# Reshaping a minibinder for a PemK-like protein

A phenylalanine stands on a strand of the target, a PemK-like family protein from Carnobacterium, with an isoleucine and a leucine next in line. Nearby loops and helices mix more nonpolar side chains with arginine, lysine and glutamate.

The target sequence: MQNNLSLPNEEIIYRGDIYLGKEGAKFWQRPVVVLQNQTLNNLLNTVVVLPLSNLIPRKILATQFILTPKETGLTTVQLLDLAKIVSIPKADLDQRVGTLSPEILKQINTGLSFLTGIAEESEFERQIEQTFRYLYLKEVPYFEDLDHEFKDVTRQTPKNAIRNLSSYATAFLNSRGGSIYYGIDDDGRVTGFKAQRSELDELKKDMYSILETIEPKISGDNYLIRFHEVYLNEEELFPDMYVLEVVVPNRSRLNEVFFDHGSDVYLKLDGIRKKLKGSEIVDFILRKKMP

The starting minibinder, 79 residues long: MRRRRIRYARLRPLAGSKVFKVVMIFEDDDGRRYEDSFYILPASSNGSPRENRQRALEAIREILGEEEYRAFLRLLRAR

Predicted complex (target, then binder):
């Protein structure tokens, strides 16, 4: 039986796209999610996919996700079974019928770490929580490390607490970027701070002003300042309580060295911010310029 | 398919109600109990917690069918 081969030569295949398979292909008229890296989508004759199924088994495993019709553009709920990951010929793809959002792909990525044994089940759920709500007096799903810095605000004003922003931001700029959190204590518990909307707006302006003291200057739109609402429990908002996150870009691939107040060089090391002194600054510059 | 009865049901929000873990315990015709747990990714991560919960419940209704879904809801409320 000769089917009509539909080559996707004019249609670029993107990660997260949902395709139906061609007649005669392994997944004929069944939706598959493209998971292959975009560079490889452009280079290879094969594609790594996850088949979707509208048949929900009696027993459902932790490596299985349920996608709603709004997520897929399909008419029924779909089972996404990470264990069914498979490589198929790119030529087997026929019609694109939908696309998963970046947010759904992020959760699928986390599930792949669990599937492959990179992450344990407890770590899998912790990774899922990384963009979830901040719960008062509960631990966040991450630690102070190369990517995260925690600052407790309970014993001072938020305006006073952010005075140290430039030194931490400089450390992250000279390392691999990351986030500074105001309202999380040394144990990783959400303590937050109370503020009105106008106070948040003023605080945001103050933080951008502080960031402008770092040399060389980068455009302020390279930083993200986020106010996260705090919850008393998984469903109940803690009114006017916030965690402040400052996202500092990863500039490590650029040939730049950043100075706080024109003179001080900081690095972010695991668990600490280190101020470099004298020859350490010279050594850092030389290592960065000499690959 | 063999008949089953739901004996336990929980719907736990994760990631600020952007993901829901469903936990159910079933009892089959032989009296054996087994657990099913899985995750639901609601249609929009920008939806309110209430909207996302409703989408998760709609997905569960489609999975279970109306009769089992009503039993599921009763167990959630009894908690």
């Amino acid at each position: 039986m000769q089917n009509n081969l539909s080559l996707p030569n004019e249609e670029i295949i993107y990660r997260g796209d949902i395709y139906l398979g061609k007649e005669g292909a392994k997944f004929w008229q069944r939706p598959v999610v493209v998971l292959q890296n975009q560079t490889l989508n452009n280079l290879l004759n094969t594609v790594v996919v996850l088949p979707l199924s509208n048949l929900i088994p009696r027993k459902i495993l932790a490596t299985q996700f349920i996608l709603t019709p709004k997520e897929t553009g399909l008419t029924t709920v779909q089972l996404l079974d990470l264990a069914k990951i498979v490589s198929i010929p790119k030529a087997d793809l026929d019609q694109r019928v939908g696309t998963l959002s970046p947010e759904i792909l992020k959760q699928i990525n986390t599930g792949l770490s669990f599937l492959t044994g990179i992450a344990e089940e407890s770590e899998f759920e912790r990774q899922i929580e990384q963009t979830f709500r901040y719960l008062y007096l509960k631990e966040v799903p991450y630690f102070e490390d190369l990517d995260h810095e925690f600052k407790d605000v309970t014993r001072q004003t938020p305006k006073n607490a952010i005075r140290n922003l430039s030194s931490y931001a400089t450390a992250f700029l000279n390392s691999r970027g990351g986030s500074i959190y105001y309202g999380i204590d040394d144990d990783g518990r959400v303590t937050g701070f109370k503020a009105q909307r106008s106070e948040l707006d003023e605080l945001k302006k103050d933080m951008y002003s502080i960031l402008e003291t770092i040399e060389p200057k980068i455009s302020g739109d390279n930083y993200l300042i986020r106010f996260h609402e705090v919850y008393l429990n998984e469903e109940e908002l803690f009114p006017d309580m916030y965690v402040l996150e400052v996202v500092v870009p990863n500039r490590s691939r650029l040939n730049e060295v950043f100075f706080d107040h024109g003179s001080d060089v900081y690095l972010k090391l695991d668990g600490i911010r280190k101020k470099l002194k004298g020859s350490e600054i010279v050594d850092f510059i030389l290592r960065k310029k000499m690959p | 398919m063999r008949r089953r009865r739901i004996r336990y049901a929980r719907l736990r929000p994760l990631a600020g109600s952007k993901v829901f873990k469903v936990v159910m315990i079933f009892e089959d015709d032989d009296g054996r109990r087994y657990e099913d747990s899985f995750y639901i990714l609601p249609a929009s991560s920008n939806g309110s917690p209430r909207e996302n919960r409703q989408r998760a419940l709609e997905a569960i209704r489609e999975i279970l069918g109306e009769e089992e879904y009503r039993a599921f809801l009763r167990l959630l409320r009894a908690r």

That phenylalanine is target Phe65. The starting binder has no reliably modelled position beside it or anywhere else on the target. Each mutant below is compared with the parent sequence, meaning the best design up to that point. All structures and all shifts in binding are computational predictions, and none has been confirmed by measurement.

## Arg12→Lys + Tyr34→Phe + Glu62→Gln

This mutant swaps one positive residue for another on the binder's first strand, removes a hydroxyl from its third strand and neutralizes a charge on its first helix. The old residues have no identifiable target partners. Predicted binding is reduced. The mutant's placement is uncertain too, and the three effects cannot be separated.

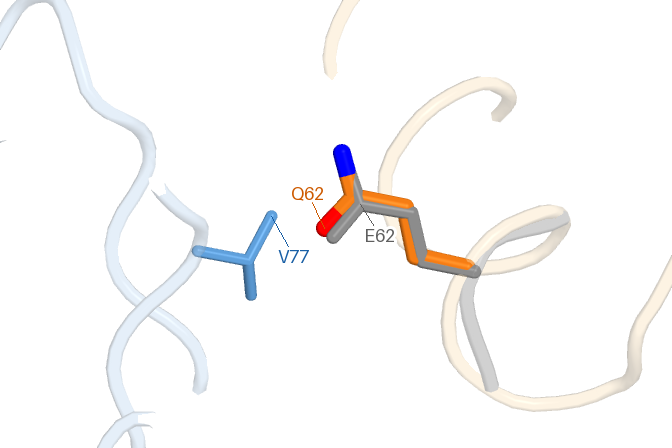
Glu62→Gln near target Val77, with the old binder laid onto the new pose, the old side chain in gray, the new one in orange and the target in blue. These views use one predicted model apiece and draw its polar contacts as dashes; the discussion ignores those that don't recur across predictions.

## Val19→Lys

Binder Val19, a small branched residue on the second strand with no established contacts, becomes a long, positively charged lysine. The change is predicted to destabilize the complex. No dependable contacts emerge to explain why, although valine generally suits a strand better than lysine does.

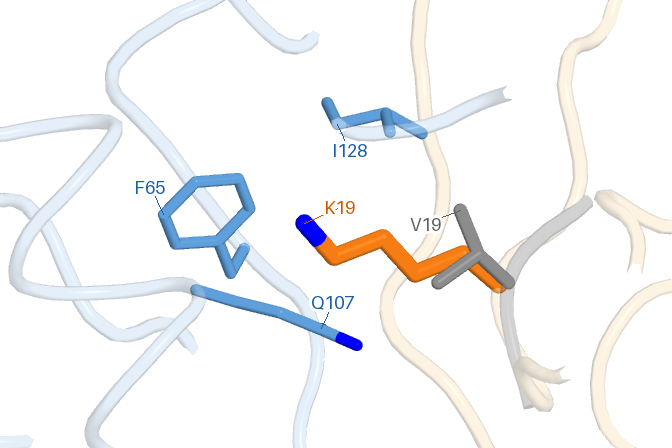
Val19→Lys with target Phe65, Gln107 and Ile128, the old binder overlaid on the new pose.

## Val19→Lys + Ala43→Gly + Arg79→Gln

The same lysine now comes with two changes in binder loops: Ala43 loses its methyl group, and the terminal Arg79 loses its side-chain charge. What these residues touch in the parent sequence is unclear. The modelled interaction gets weaker, again without a trustworthy placement. Since Val19→Lys is unfavorable alone, this result says little about its companions.

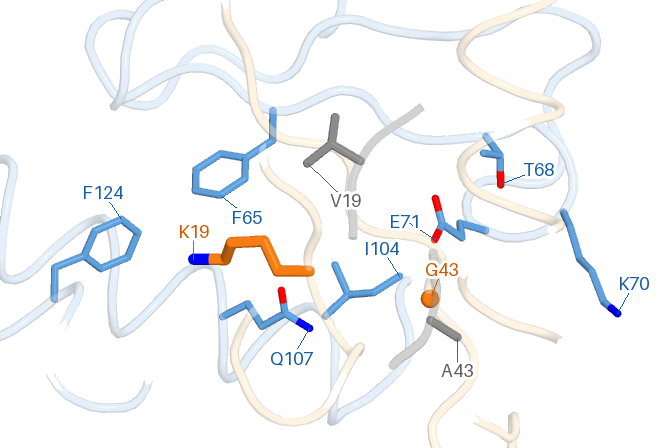
Ala43→Gly and Val19→Lys with target Phe65, Thr68, Lys70, Glu71, Ile104, Gln107 and Phe124.

## Phe38→Met + Pro42→Asp + Glu62→His

On the binder's third strand, an aromatic ring gives way to a flexible chain and a proline to an acid, while the first helix trades glutamate for histidine. None of the originals has a defined partner. Together, the changes are predicted to diminish binding. The model is too uncertain to trace the loss to any one of them.

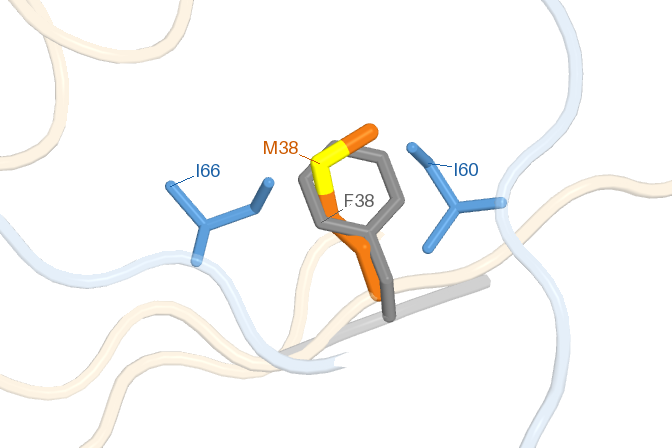
Phe38→Met beside target Ile60 and Ile66, with the old binder superimposed on the new pose.

## Phe38→Met

Here binder Phe38, whose contacts are unresolved, becomes methionine with nothing else altered. Predicted binding is reduced relative to the parent sequence. No new contacts can be assigned, but methionine is also nonpolar, so hydrophobicity alone may not be enough at this position.

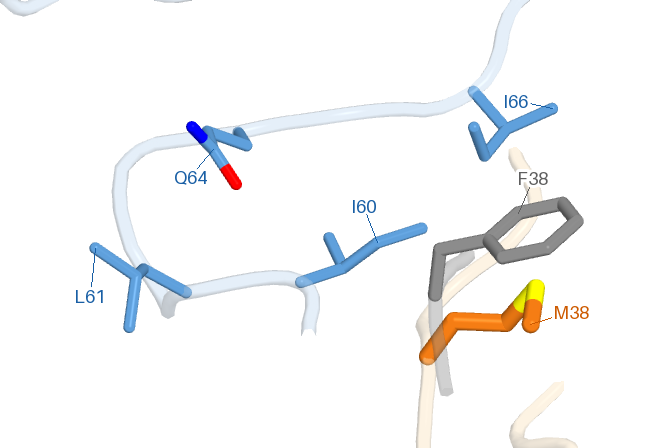
Phe38→Met among target Ile60, Leu61, Gln64 and Ile66.

## Phe38→Trp

Tryptophan keeps binder position 38 aromatic while enlarging its ring system. As before, there is no firm picture of what the phenylalanine touches. The modelled interaction gets weaker, and the docking stays ambiguous. Taken with the methionine result, this suggests that phenylalanine's particular size and shape matter, either to the binder's fold or to its fit on the target.

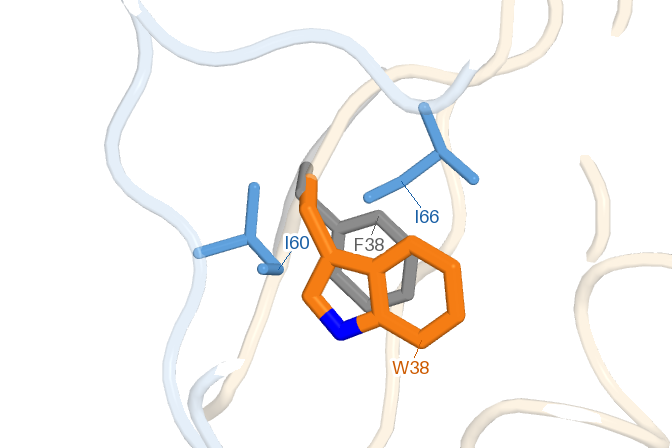
Phe38→Trp next to target Ile60 and Ile66, the old binder laid onto the new pose.

## Tyr39→Trp

One step along the third strand, binder Tyr39, also without assignable contacts, exchanges its phenol for an indole. This is predicted to destabilize the complex. The added bulk or the missing hydroxyl could be responsible, but the mutant offers no reliable interface to decide between them.

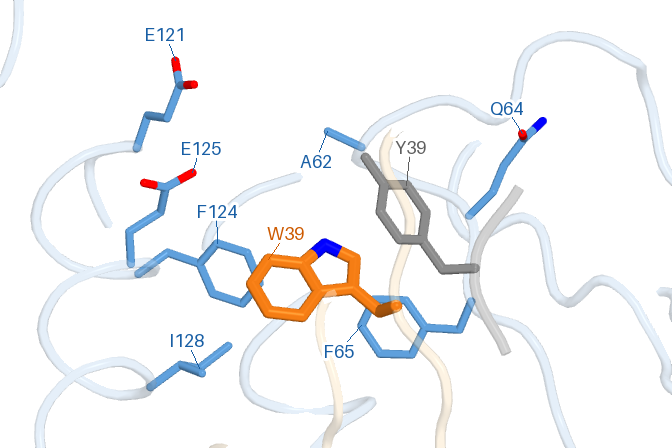
Tyr39→Trp with target Ala62, Gln64, Phe65, Glu121, Phe124, Glu125 and Ile128.

## Ala15→Leu

Ala15 lies in the loop between the binder's first two strands, with no known target neighbors, and leucine gives it more nonpolar surface. The change is predicted to diminish binding. Extra hydrophobic area usually helps only when it finds a matching surface, and the model establishes no such match.

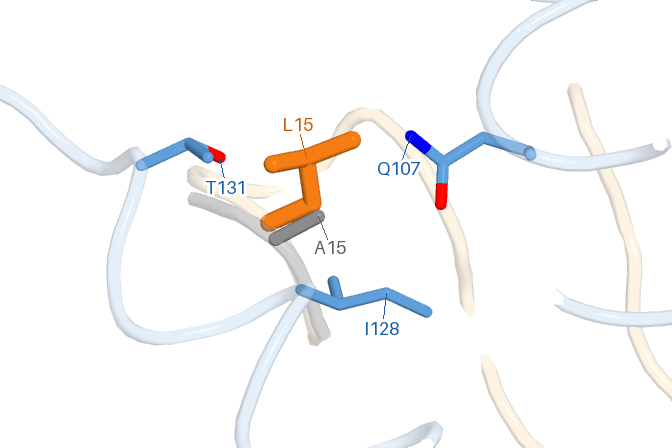
Ala15→Leu near target Gln107, Ile128 and Thr131, with the old binder overlaid on the new pose.

## Ala43→Phe

A phenyl ring is added to binder Ala43, in the loop after the third strand, where the alanine's contacts are undetermined. Compared with the parent sequence, predicted binding is reduced. This loop may have little room for a large side chain, though without a credible placement that remains a guess.

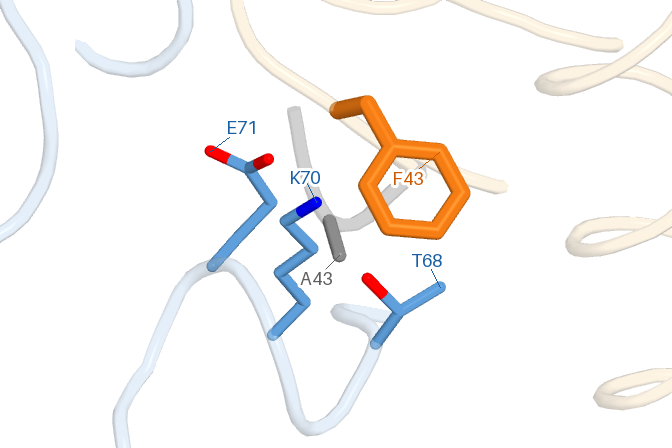
Ala43→Phe beside target Thr68, Lys70 and Glu71, the old binder superimposed on the new pose.

## Ser37→Ile + Tyr39→Arg + Leu41→Val

These alternating positions should share a face of the binder's third strand, though their partners cannot be read from the parent sequence's model. The first becomes nonpolar, the second positive and the third shorter. The combination is predicted to destabilize the complex. Losing Tyr39 may contribute, as the tryptophan mutant hints, but no secure contacts single out a cause.

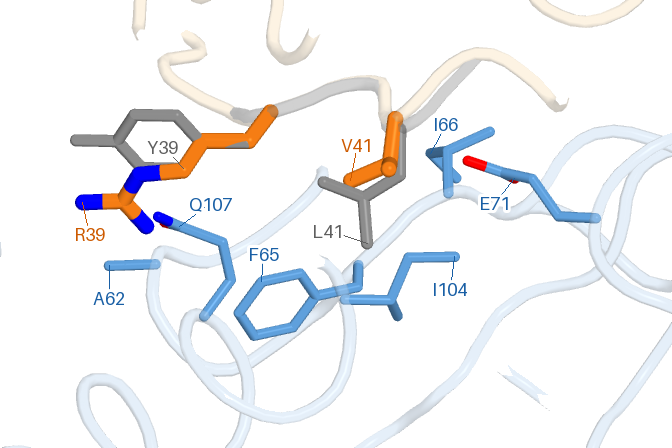
Leu41→Val and Tyr39→Arg with target Ala62, Phe65, Ile66, Glu71, Ile104 and Gln107, the old binder laid onto the new pose.

## Ile40→Val

Binder Ile40, another third-strand residue with unresolved contacts, loses one carbon while keeping its branched shape. The modelled interaction gets weaker. Both residues favor strands, so lost packing seems likelier than a disturbed backbone, although the uncertain structure cannot confirm it.

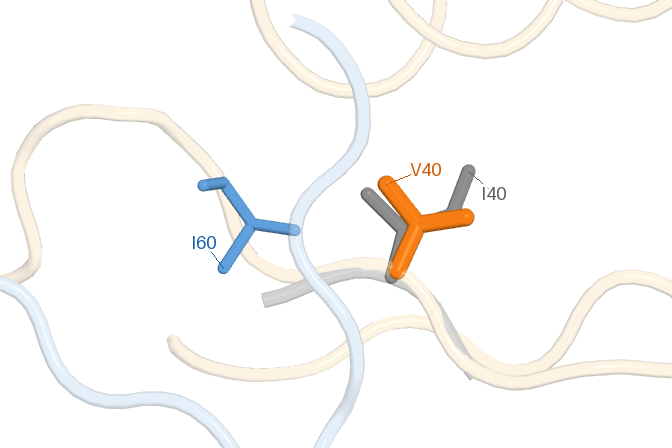
Ile40→Val near target Ile60, with the old binder overlaid on the new pose.

## Ile63→Asn

On the binder's first helix, nonpolar Ile63, which has no clear target partner, becomes a polar asparagine. This mutant is predicted to diminish binding, and its position on the target is undecided. Asparagine is a poor helix former and a poor substitute in hydrophobic packing, and either property could account for the result.

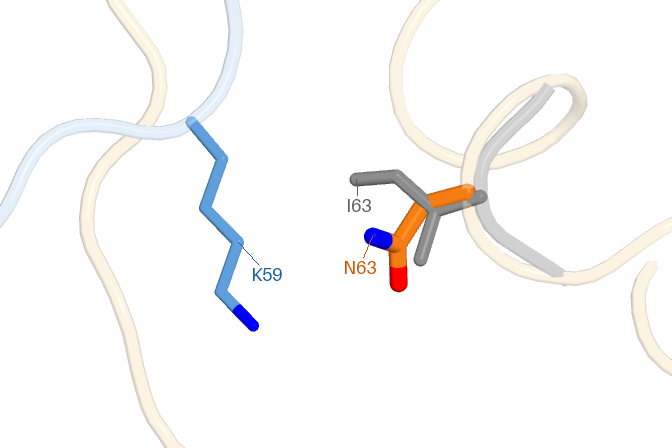
Ile63→Asn with target Lys59, the old binder superimposed on the new pose.

## Asp36→Asn

Binder Asp36, on the third strand and without definable contacts, changes from an acid to an amide of nearly the same shape. Predicted binding is improved, and this mutant replaces the starting design as the parent sequence.

The binder now has an interpretable position. Its Asn36 hydrogen-bonds to the backbone of target Arg58 and Ile60 and rests against Lys59. An acid might seem the natural partner for this positively charged loop, but the hydrogen bonds go to the main chain. Asparagine can both donate and accept them, whereas a charged aspartate side chain only accepts, which probably explains the preference.

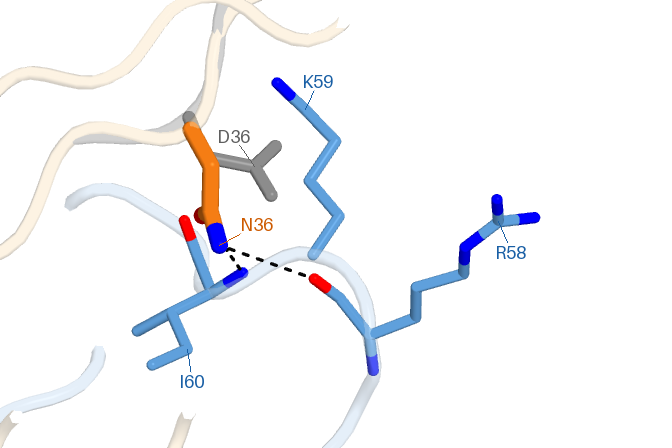
Asp36→Asn with target Arg58, Lys59 and Ile60, the old binder laid onto the new pose.

## Ala43→Gly

In the parent sequence, binder Ala43 makes a backbone hydrogen bond to target Thr68 and leans on Glu71. Glycine removes this loop residue's methyl group. The change is predicted to stabilize the complex and is carried forward with Asn36.

Gly43 itself only grazes target Glu71 and Ile104. However, the binder shifts, and Arg55 on its first helix comes to lie against target Lys70. A smaller, more flexible residue may let the binder settle better, which would also fit the poor result with phenylalanine. The earlier mutant containing Gly43 carried Lys19 and Gln79 and lacked Asn36, so any benefit there may have been masked or absent.

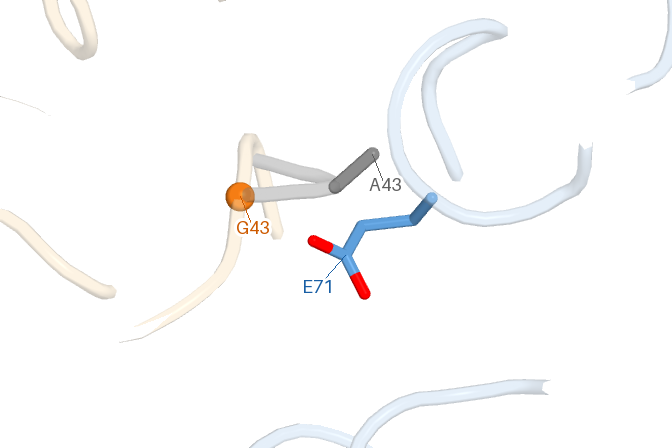
Ala43→Gly beside target Glu71, with the old binder overlaid on the new pose.

## Pro42→Met

Pro42, at the end of the binder's third strand, makes only glancing contact with target Thr68 and Glu71. With methionine in its place, the modelled interaction gets stronger, and the change joins the parent sequence.

Met42 packs against target Thr68, and binder Arg55 gains a salt bridge to target Glu71, while binder Val19 loses its contact with target Gln107. The longer side chain and the release of proline's backbone constraint may both help. Aspartate at this position appeared only alongside other changes in the starting design, so it offers no clean comparison.

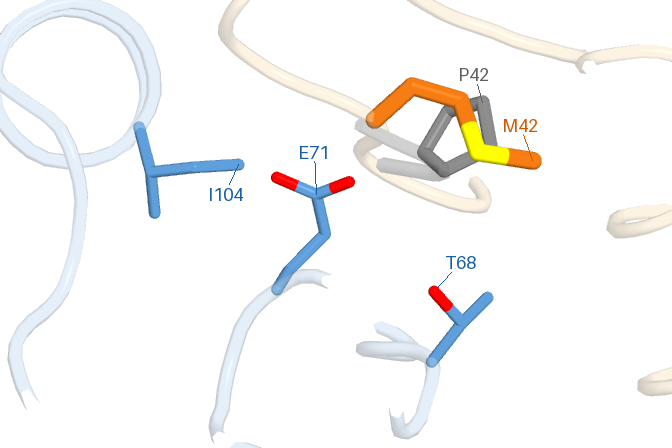
Pro42→Met with target Thr68, Glu71 and Ile104.

## Asp28→Glu + Ser44→Ala + Ala78→Gln

Asp28 on the binder's second strand and Ala78 on its second helix make no lasting target contacts, while its loop residue Ser44 brushes target Glu71, Ser101 and Glu103. Changing all three is predicted to boost binding, and the set is kept.

Glu28 forms a salt bridge with target Arg58, plausibly because its extra methylene brings the charge within reach. Ala44 just skims target Glu103, and Gln78 finds no steady partner. The salt bridge is an appealing explanation, but no mutant isolates it, so the credit belongs to the group.

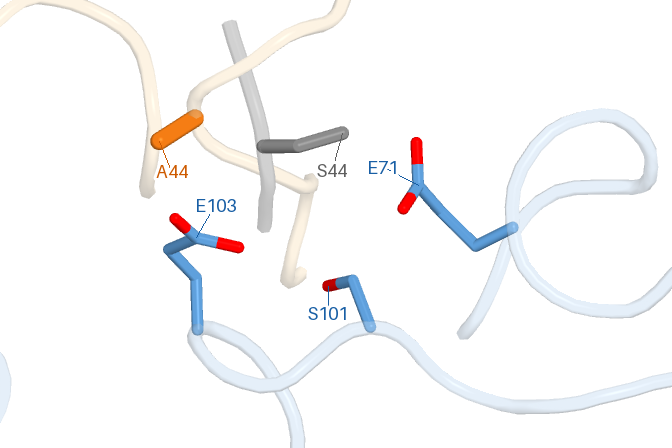
Ser44→Ala near target Glu71, Ser101 and Glu103.

## Asp28→Glu + Asp36→Asn + Pro42→Met + Ala43→Gly + Ser44→Ala + Ala78→Gln

The best design overall carries these six changes: MRRRRIRYARLRPLAGSKVFKVVMIFEEDDGRRYENSFYILMGASNGSPRENRQRALEAIREILGEEEYRAFLRLLRQR

Its predicted binding is far better than that of the starting design, and its interface is modelled with confidence.

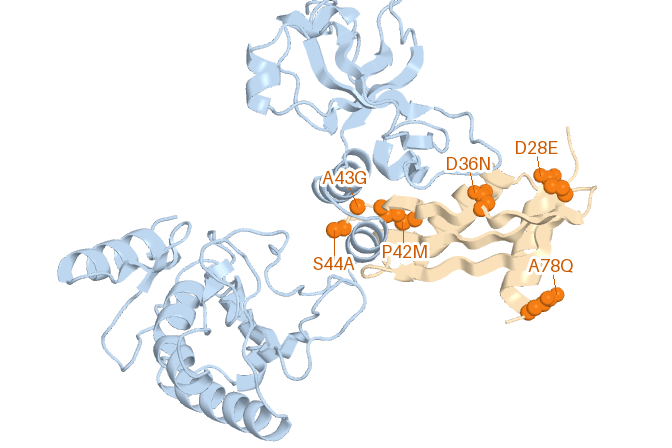
The whole final complex, with the target in pale blue, the binder in pale orange and side chains that differ from the start as orange spheres.

## What this target wants from a binder

The predictions favor a binder strand that pairs with the target strand carrying Phe65. Binder Tyr39 and Leu41 form backbone hydrogen bonds with target Ile66, and both pack against Phe65. Tyr39 also reaches target Phe124 and Ile128 and hydrogen-bonds to Glu129, while Leu41 meets target Leu67 and Gln107. Binder Phe38, Ile40 and Ile63 gather around target Ile66. In hindsight, this packing may explain why phenylalanine at 38, tyrosine at 39 and isoleucine at 40 and 63 outperform their replacements, although those were tested only in the starting design.

At one end of the strand, the models prefer an amide at binder position 36 to engage the backbone of the target's Arg58 to Ile60 loop. At the other, they prefer methionine at 42 against target Thr68, followed by glycine at 43, whose backbone hydrogen-bonds to target Glu71 in the final design. Salt bridges flank this core, linking binder Glu28 to target Arg58, binder Arg55 to target Glu71 and binder Lys21 to target Glu129, though their separate contributions are untested.

On the binder, the predictions argue against added bulk at 15 and 43, lysine at 19, tryptophan at 38 or 39, methionine at 38, a shorter side chain at 40 and a polar one at 63. They favor preserving the nonpolar center of the strand and adjusting hydrogen bonding, flexibility and reach around it.